# Fitting a nanobody to a thioredoxin-like fold

An exposed strand edge bordered by aromatic side chains poses a double problem: a binder must satisfy polar backbone groups while covering the nonpolar surface beside them. The target here, a thioredoxin-like fold domain-containing protein from Alphaproteobacteria, offers such a site. All structures and effects on binding described below come from computation, not experiment.

Target sequence: MLPLAPVAPRATEKPEPPRNDDGLHTQPWFHESFLDLKEDLTEAEKAGKSLAVMFEQRGCPYCKEMHVTNLSDPEIASYIQKHFLVVQLNLYGARTVTDFDGKELEERALARRWGVNFTPTIYYFVPPAAALAGKDGGSAAAWKLIGYWKPFHFHQTFAYVHERAYAAPGGFQKWLGERAEKLRAEGKDVRLW

Starting nanobody: QVQLVESGGGLVQAGGSLRLSCAASERIDDDSTMGWFRQAPGKEREFVAAIIWIGGITDYADSVKGRFTISRDNNKNTISLQMNSLKPEDTAVYYCAAKRGISHTLFEDEVDHWGQGTQVTVSS

Numbering is sequential along each chain and follows no antibody scheme. Initially, the binder's CDR3 pairs with the backbone of target Ile146 and Tyr148 and covers Trp149, while CDR2 rests against target Phe118. Each trial modifies the parent, meaning the best design so far, and only improvements are carried forward.

Trial 1. G101T, in CDR3, is predicted to be harmful. Binder Gly101 only grazes target Tyr62, but with threonine the binder cannot be placed reliably. The loop may need glycine's small size or backbone freedom.

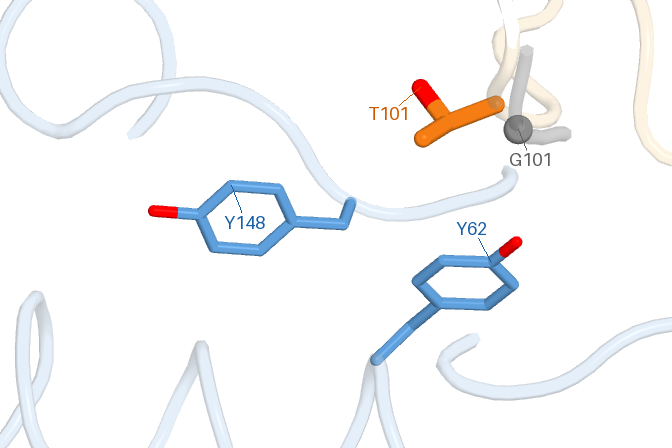
G101T near target Tyr62 and Tyr148, with the old residue gray, the new orange and the target's residues blue. Only one of the repeated predictions is pictured each time, with dashes for its possible hydrogen bonds; only those that persist from model to model count as bonds in the text.

Trial 2. Together, the CDR3 replacements K99R and E110Q outperform the parent in silico and are kept. Binder Lys99 hardly reaches target Tyr148, whereas Arg99 hydrogen-bonds to its backbone. Binder Gln110 still contacts target Lys150 and His153 but lacks glutamate's bond to the Lys150 backbone. This trial alone cannot apportion the gain.

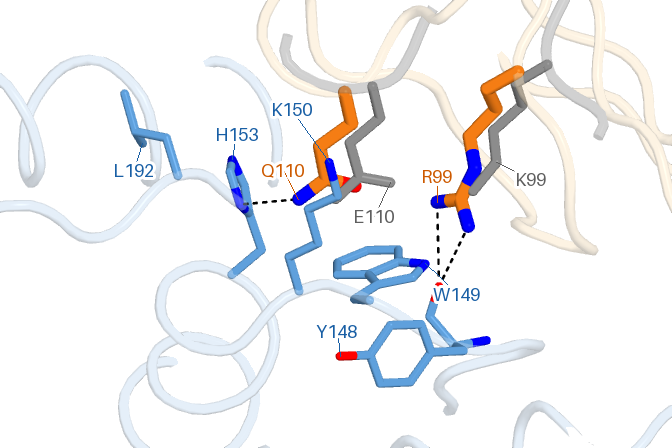
K99R and E110Q beside target Tyr148, Lys150 and His153.

Trial 3. The reversal Q110E is predicted to be helpful and gives the new parent. Binder Glu110 recovers its bond to the backbone of target Lys150, and the backbone of binder Asp109 also bonds to that lysine. A carboxylate probably suits this positive neighborhood better than an amide does. Only K99R now differs from the start, so arginine accounts for the earlier gain.

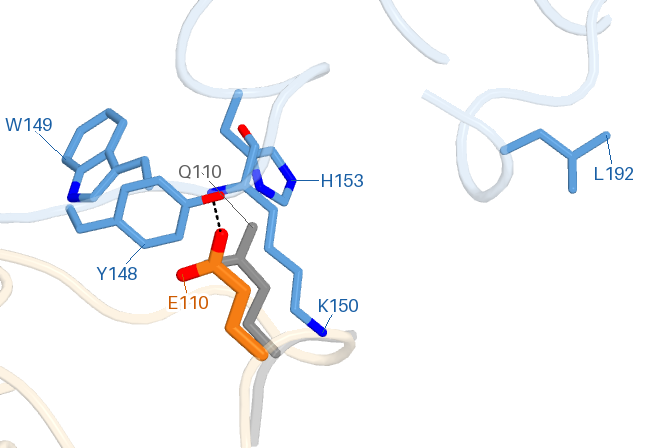
Q110E beside target Trp149, Lys150 and His153.

Trial 4. H104Q, in CDR3, outperforms the parent in silico and is carried forward. Like histidine, Gln104 bonds to the backbone of target Ile146 and lies against Leu145, Ile146 and Trp149. It gives up contact with target Trp143 but adds a bond to the Lys144 backbone, suggesting that a flexible amide better matches the strand edge. Elsewhere, binder Asp62 gains a salt bridge to target Lys174, and binder Ile52 leaves target Phe118.

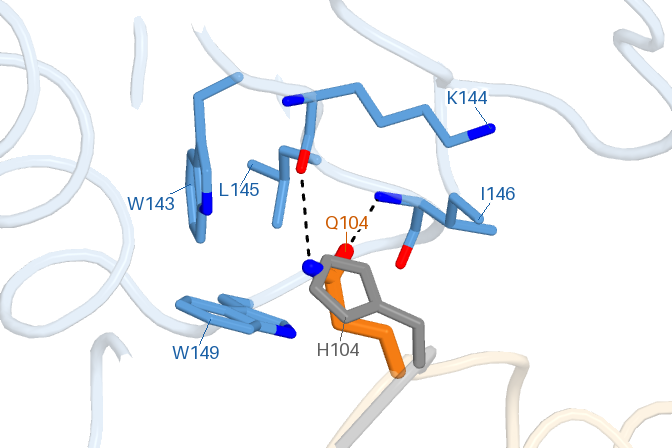
H104Q along target Trp143, Lys144, Leu145 and Ile146.

Trial 5. R100T, in CDR3, is predicted to be very harmful. Binder Arg100 merely brushes target Tyr62, yet the variant has no dependable binding geometry. The contacts do not explain so large a loss.

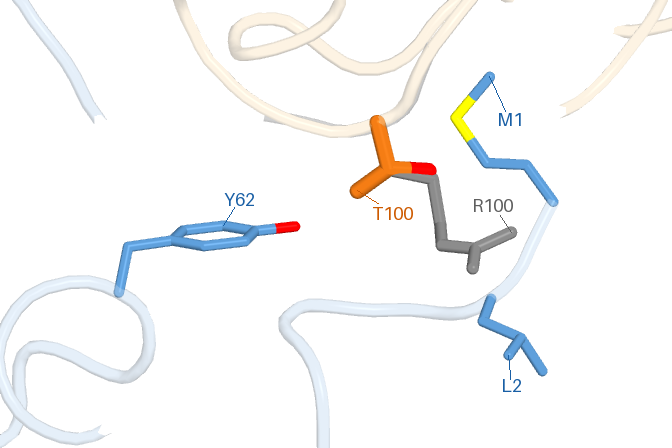
R100T near target Met1, Leu2 and Tyr62, with the variant superimposed on the parent's pose.

Trial 6. With Q104Y, the design underperforms severely in silico. Binder Gln104 bonds to the backbone of target Lys144 and Ile146, whereas tyrosine leaves the complex uncertain. Its ring is probably too large for a space that accepts histidine or glutamine.

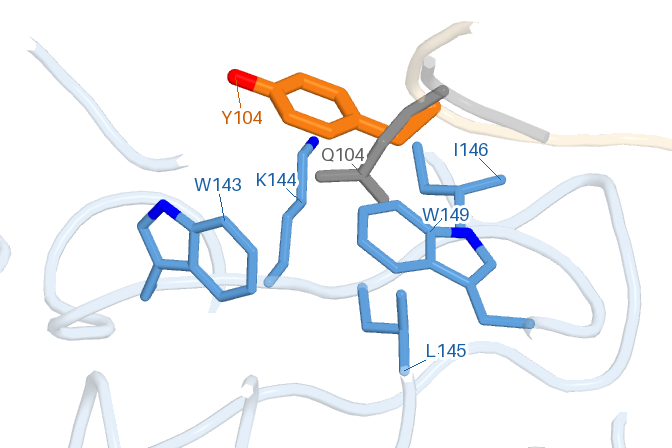
Q104Y beside target Lys144, Ile146 and Trp149.

Trial 7. The CDR3 replacement S103F is predicted to do great harm. Serine hydrogen-bonds to target Trp149, while phenylalanine meets target Tyr62, Phe118, Gly147 and Tyr148 in a different binding arrangement. The ring apparently finds room only by displacing the binder.

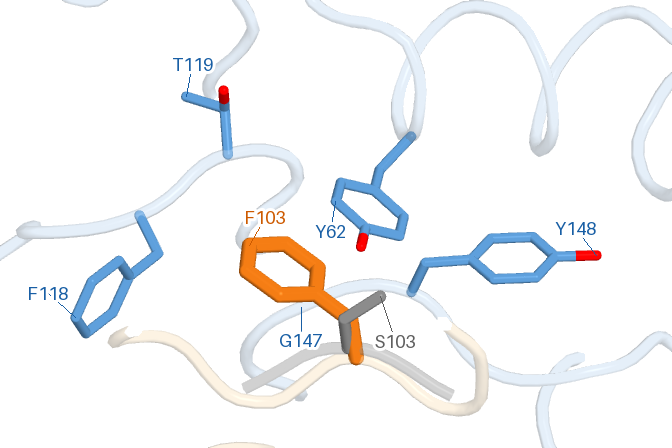
S103F among target Tyr62, Phe118 and Tyr148, with the parent superimposed on the new pose.

Trial 8. R99Y underperforms by a wide margin in silico. Tyrosine only skims target Tyr148, losing arginine's bond to the backbone. Despite some new contacts elsewhere, the binder also loses its Asp62 salt bridge and Asp109 backbone bond. A rigid ring seems a poor substitute for a long, flexible hydrogen-bond donor.

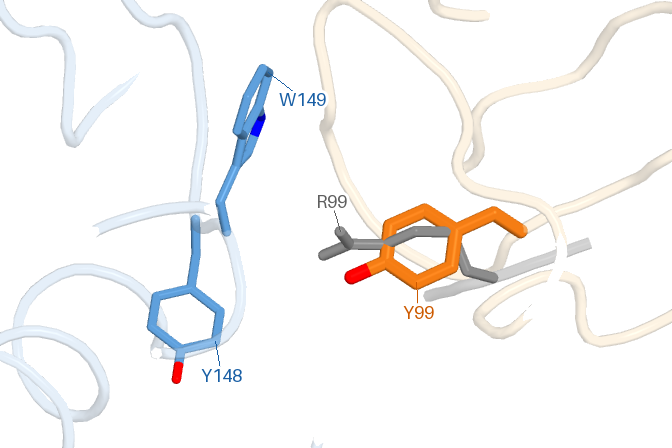
R99Y beside target Tyr148 and Trp149.

Trial 9. D109A, in CDR3, is predicted to be harmless but no better, so the parent stays. The backbone bond to target Lys150 gives way to faint contact with Lys150 and Trp193. Neither that bond nor the aspartate's charge appears essential.

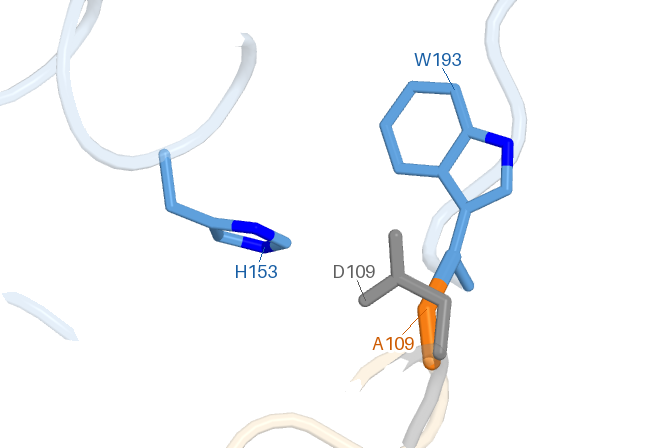
D109A near target His153 and Trp193.

Trial 10. I102L, in CDR3, is predicted to be strongly harmful. Leucine preserves the contact with target Phe118 and the backbone pairing with Tyr148, but no longer meets Gly147. The binder's Asp62 salt bridge and Asp109 backbone bond also disappear. Isoleucine branches closer to the backbone, which may both fill this spot and steady the loop.

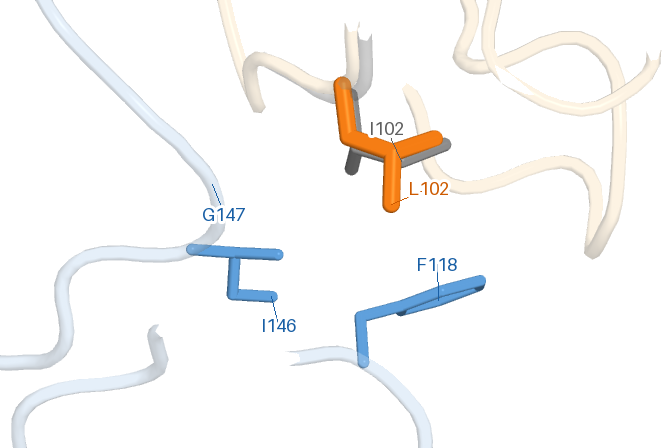
I102L beside target Phe118, Ile146 and Gly147.

Trial 11. The CDR3 variant T105L greatly underperforms in silico. Threonine touches target Trp149 and hydrogen-bonds to Gln173, while leucine yields no trustworthy complex. Added bulk, the missing hydroxyl or both could be responsible.

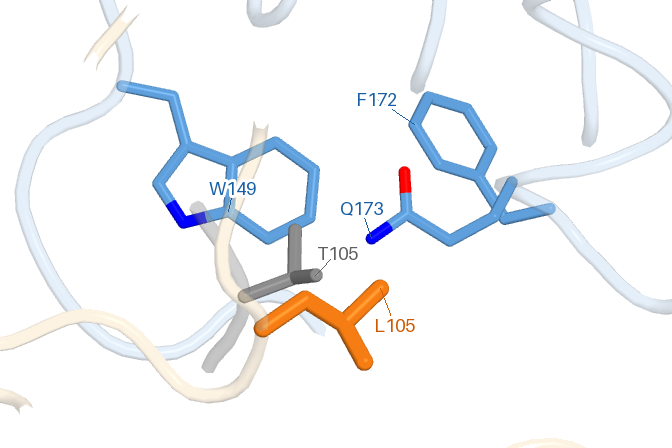
T105L near target Trp149, Phe172 and Gln173.

Trial 12. Combining T105P and F107K in CDR3 is predicted to be highly harmful. In the parent, Thr105 and Phe107 both contact target Trp149 and Gln173, and Phe107 also meets target His153 and Phe172. The variant cannot be positioned with confidence. Proline constrains the backbone and lisps no hydrogen-bond donor, and lysine brings charge to an aromatic patch, so either might cause the loss.

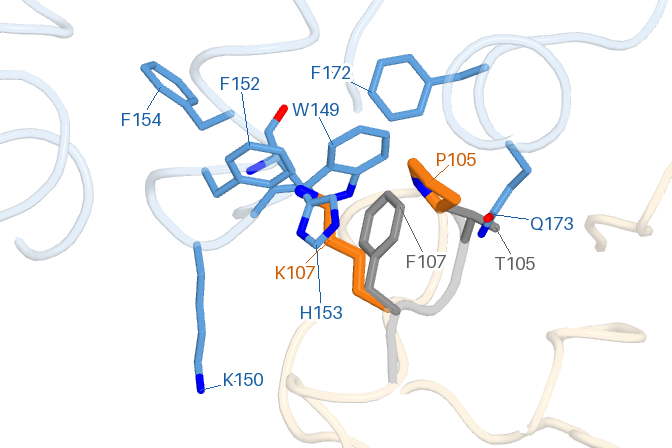
T105P and F107K near target Trp149, His153, Phe172 and Gln173, with the variant superimposed on the parent's pose.

Trial 13. D59Y, in CDR2, underperforms in silico. A marginal contact with target Gln173 becomes an equally marginal one with Ile146. Binder Ile52 and Ile57 settle against target Phe118, but the Asp62 salt bridge breaks and binder Ile102 leaves target Gly147. The ring may shift the binder enough to cost more than it gains.

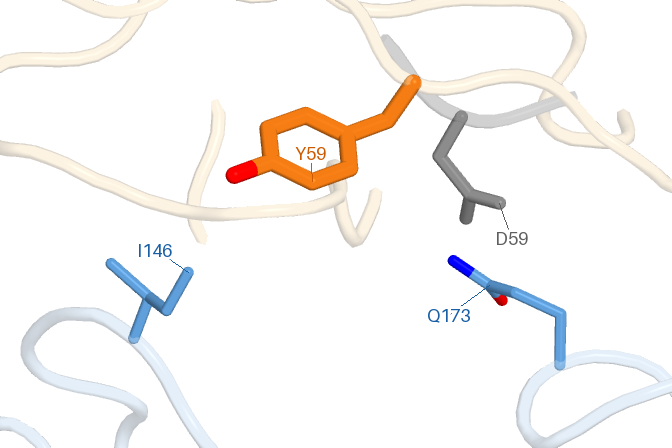
D59Y near target Ile146 and Gln173.

Trial 14. R99M is predicted to be harmful. Methionine makes no lasting contact, and target Tyr148 loses its backbone bonds to both binder Arg99 and Ile102. The binder's Asp62 salt bridge goes too. Taken with lysine and tyrosine, this suggests that position 99 needs the guanidinium group as well as length.

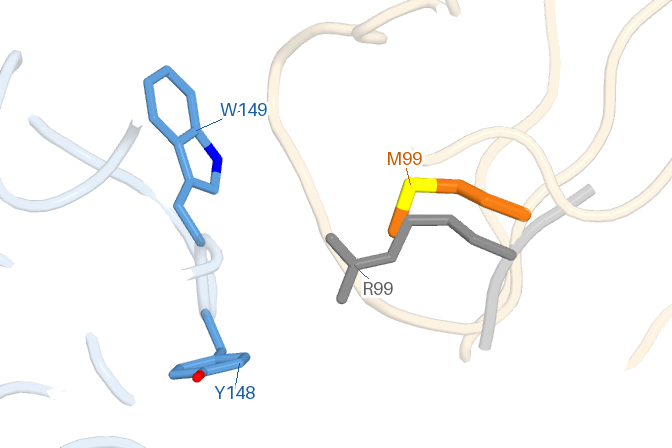
R99M beside target Tyr148 and Trp149.

Trial 15. I54R in CDR2, paired with D109W in CDR3, underperforms in silico. Binder Arg54 still lies against target Phe118, while binder Trp109 trades the bond to target Lys150 for packing and hydrogen bonds with His153 and Leu192. The binder's Asp62 salt bridge is lost. Charge beside a nonpolar ring or extra bulk in CDR3 may be costly, but neither replacement is tested alone.

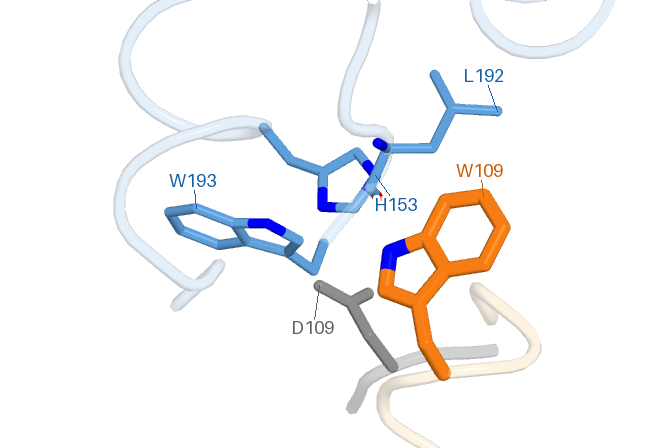
D109W beside target His153, Leu192 and Trp193.

Trial 16. The pair D109E and E110R is predicted to be very harmful. Binder Glu109 meets target His153, and binder Arg110 bonds to target His153, Leu192 and Trp193. However, both positions lose their bonds to target Lys150, and the binder's Arg99 bond and Asp62 salt bridge vanish. Charge reversal beside the lysine is a plausible cause, though it is not isolated.

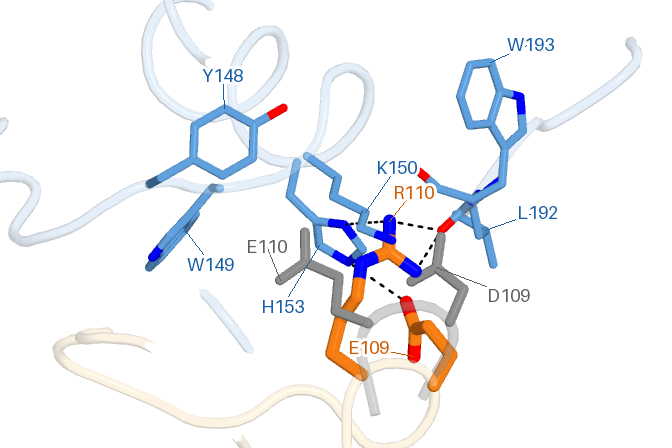
D109E and E110R among target Lys150, His153, Leu192 and Trp193.

The best design is the parent from trial 4. It carries K99R and H104Q and far outperforms the starting nanobody in silico, with a confidently modelled interface.

Final nanobody: QVQLVESGGGLVQAGGSLRLSCAASERIDDDSTMGWFRQAPGKEREFVAAIIWIGGITDYADSVKGRFTISRDNNKNTISLQMNSLKPEDTAVYYCAARRGISQTLFEDEVDHWGQGTQVTVSS

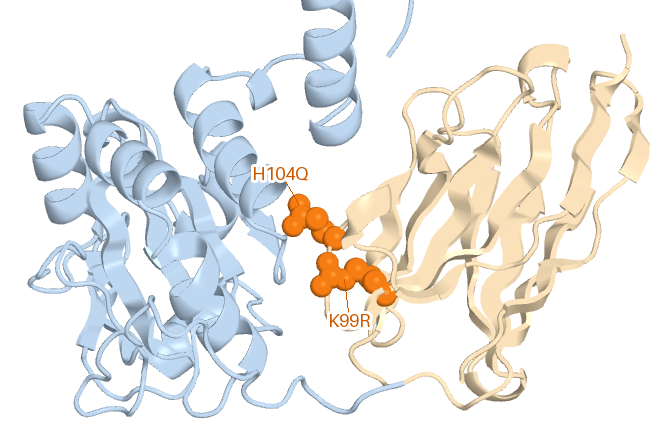
The final complex, with the target pale blue, the binder pale orange and the K99R and H104Q side chains as orange spheres.

The predictions favor a binder whose CDR3 satisfies the target's exposed backbone: Arg99 for target Tyr148, Gln104 for target Lys144 and Ile146, and Glu110 for target Lys150. Around these bonds they favor closely fitting side chains, with binder Ile102 against target Phe118 and Gly147, and the binder's small, polar Ser103 and Thr105 beside target Trp149. The best design also retains Phe107 on the aromatic patch, Ile54 on target Phe118 and framework Asp62 opposite target Lys174, although none is tested alone. Binder position 109 tolerates alanine.

The predictions disfavor bulky replacements at binder positions 59 and 103 to 105, threonine in place of Arg100 or Gly101, and even leucine for Ile102. New contacts toward target Leu192 and Trp193 bring no predicted gain when they come at the expense of existing bonds.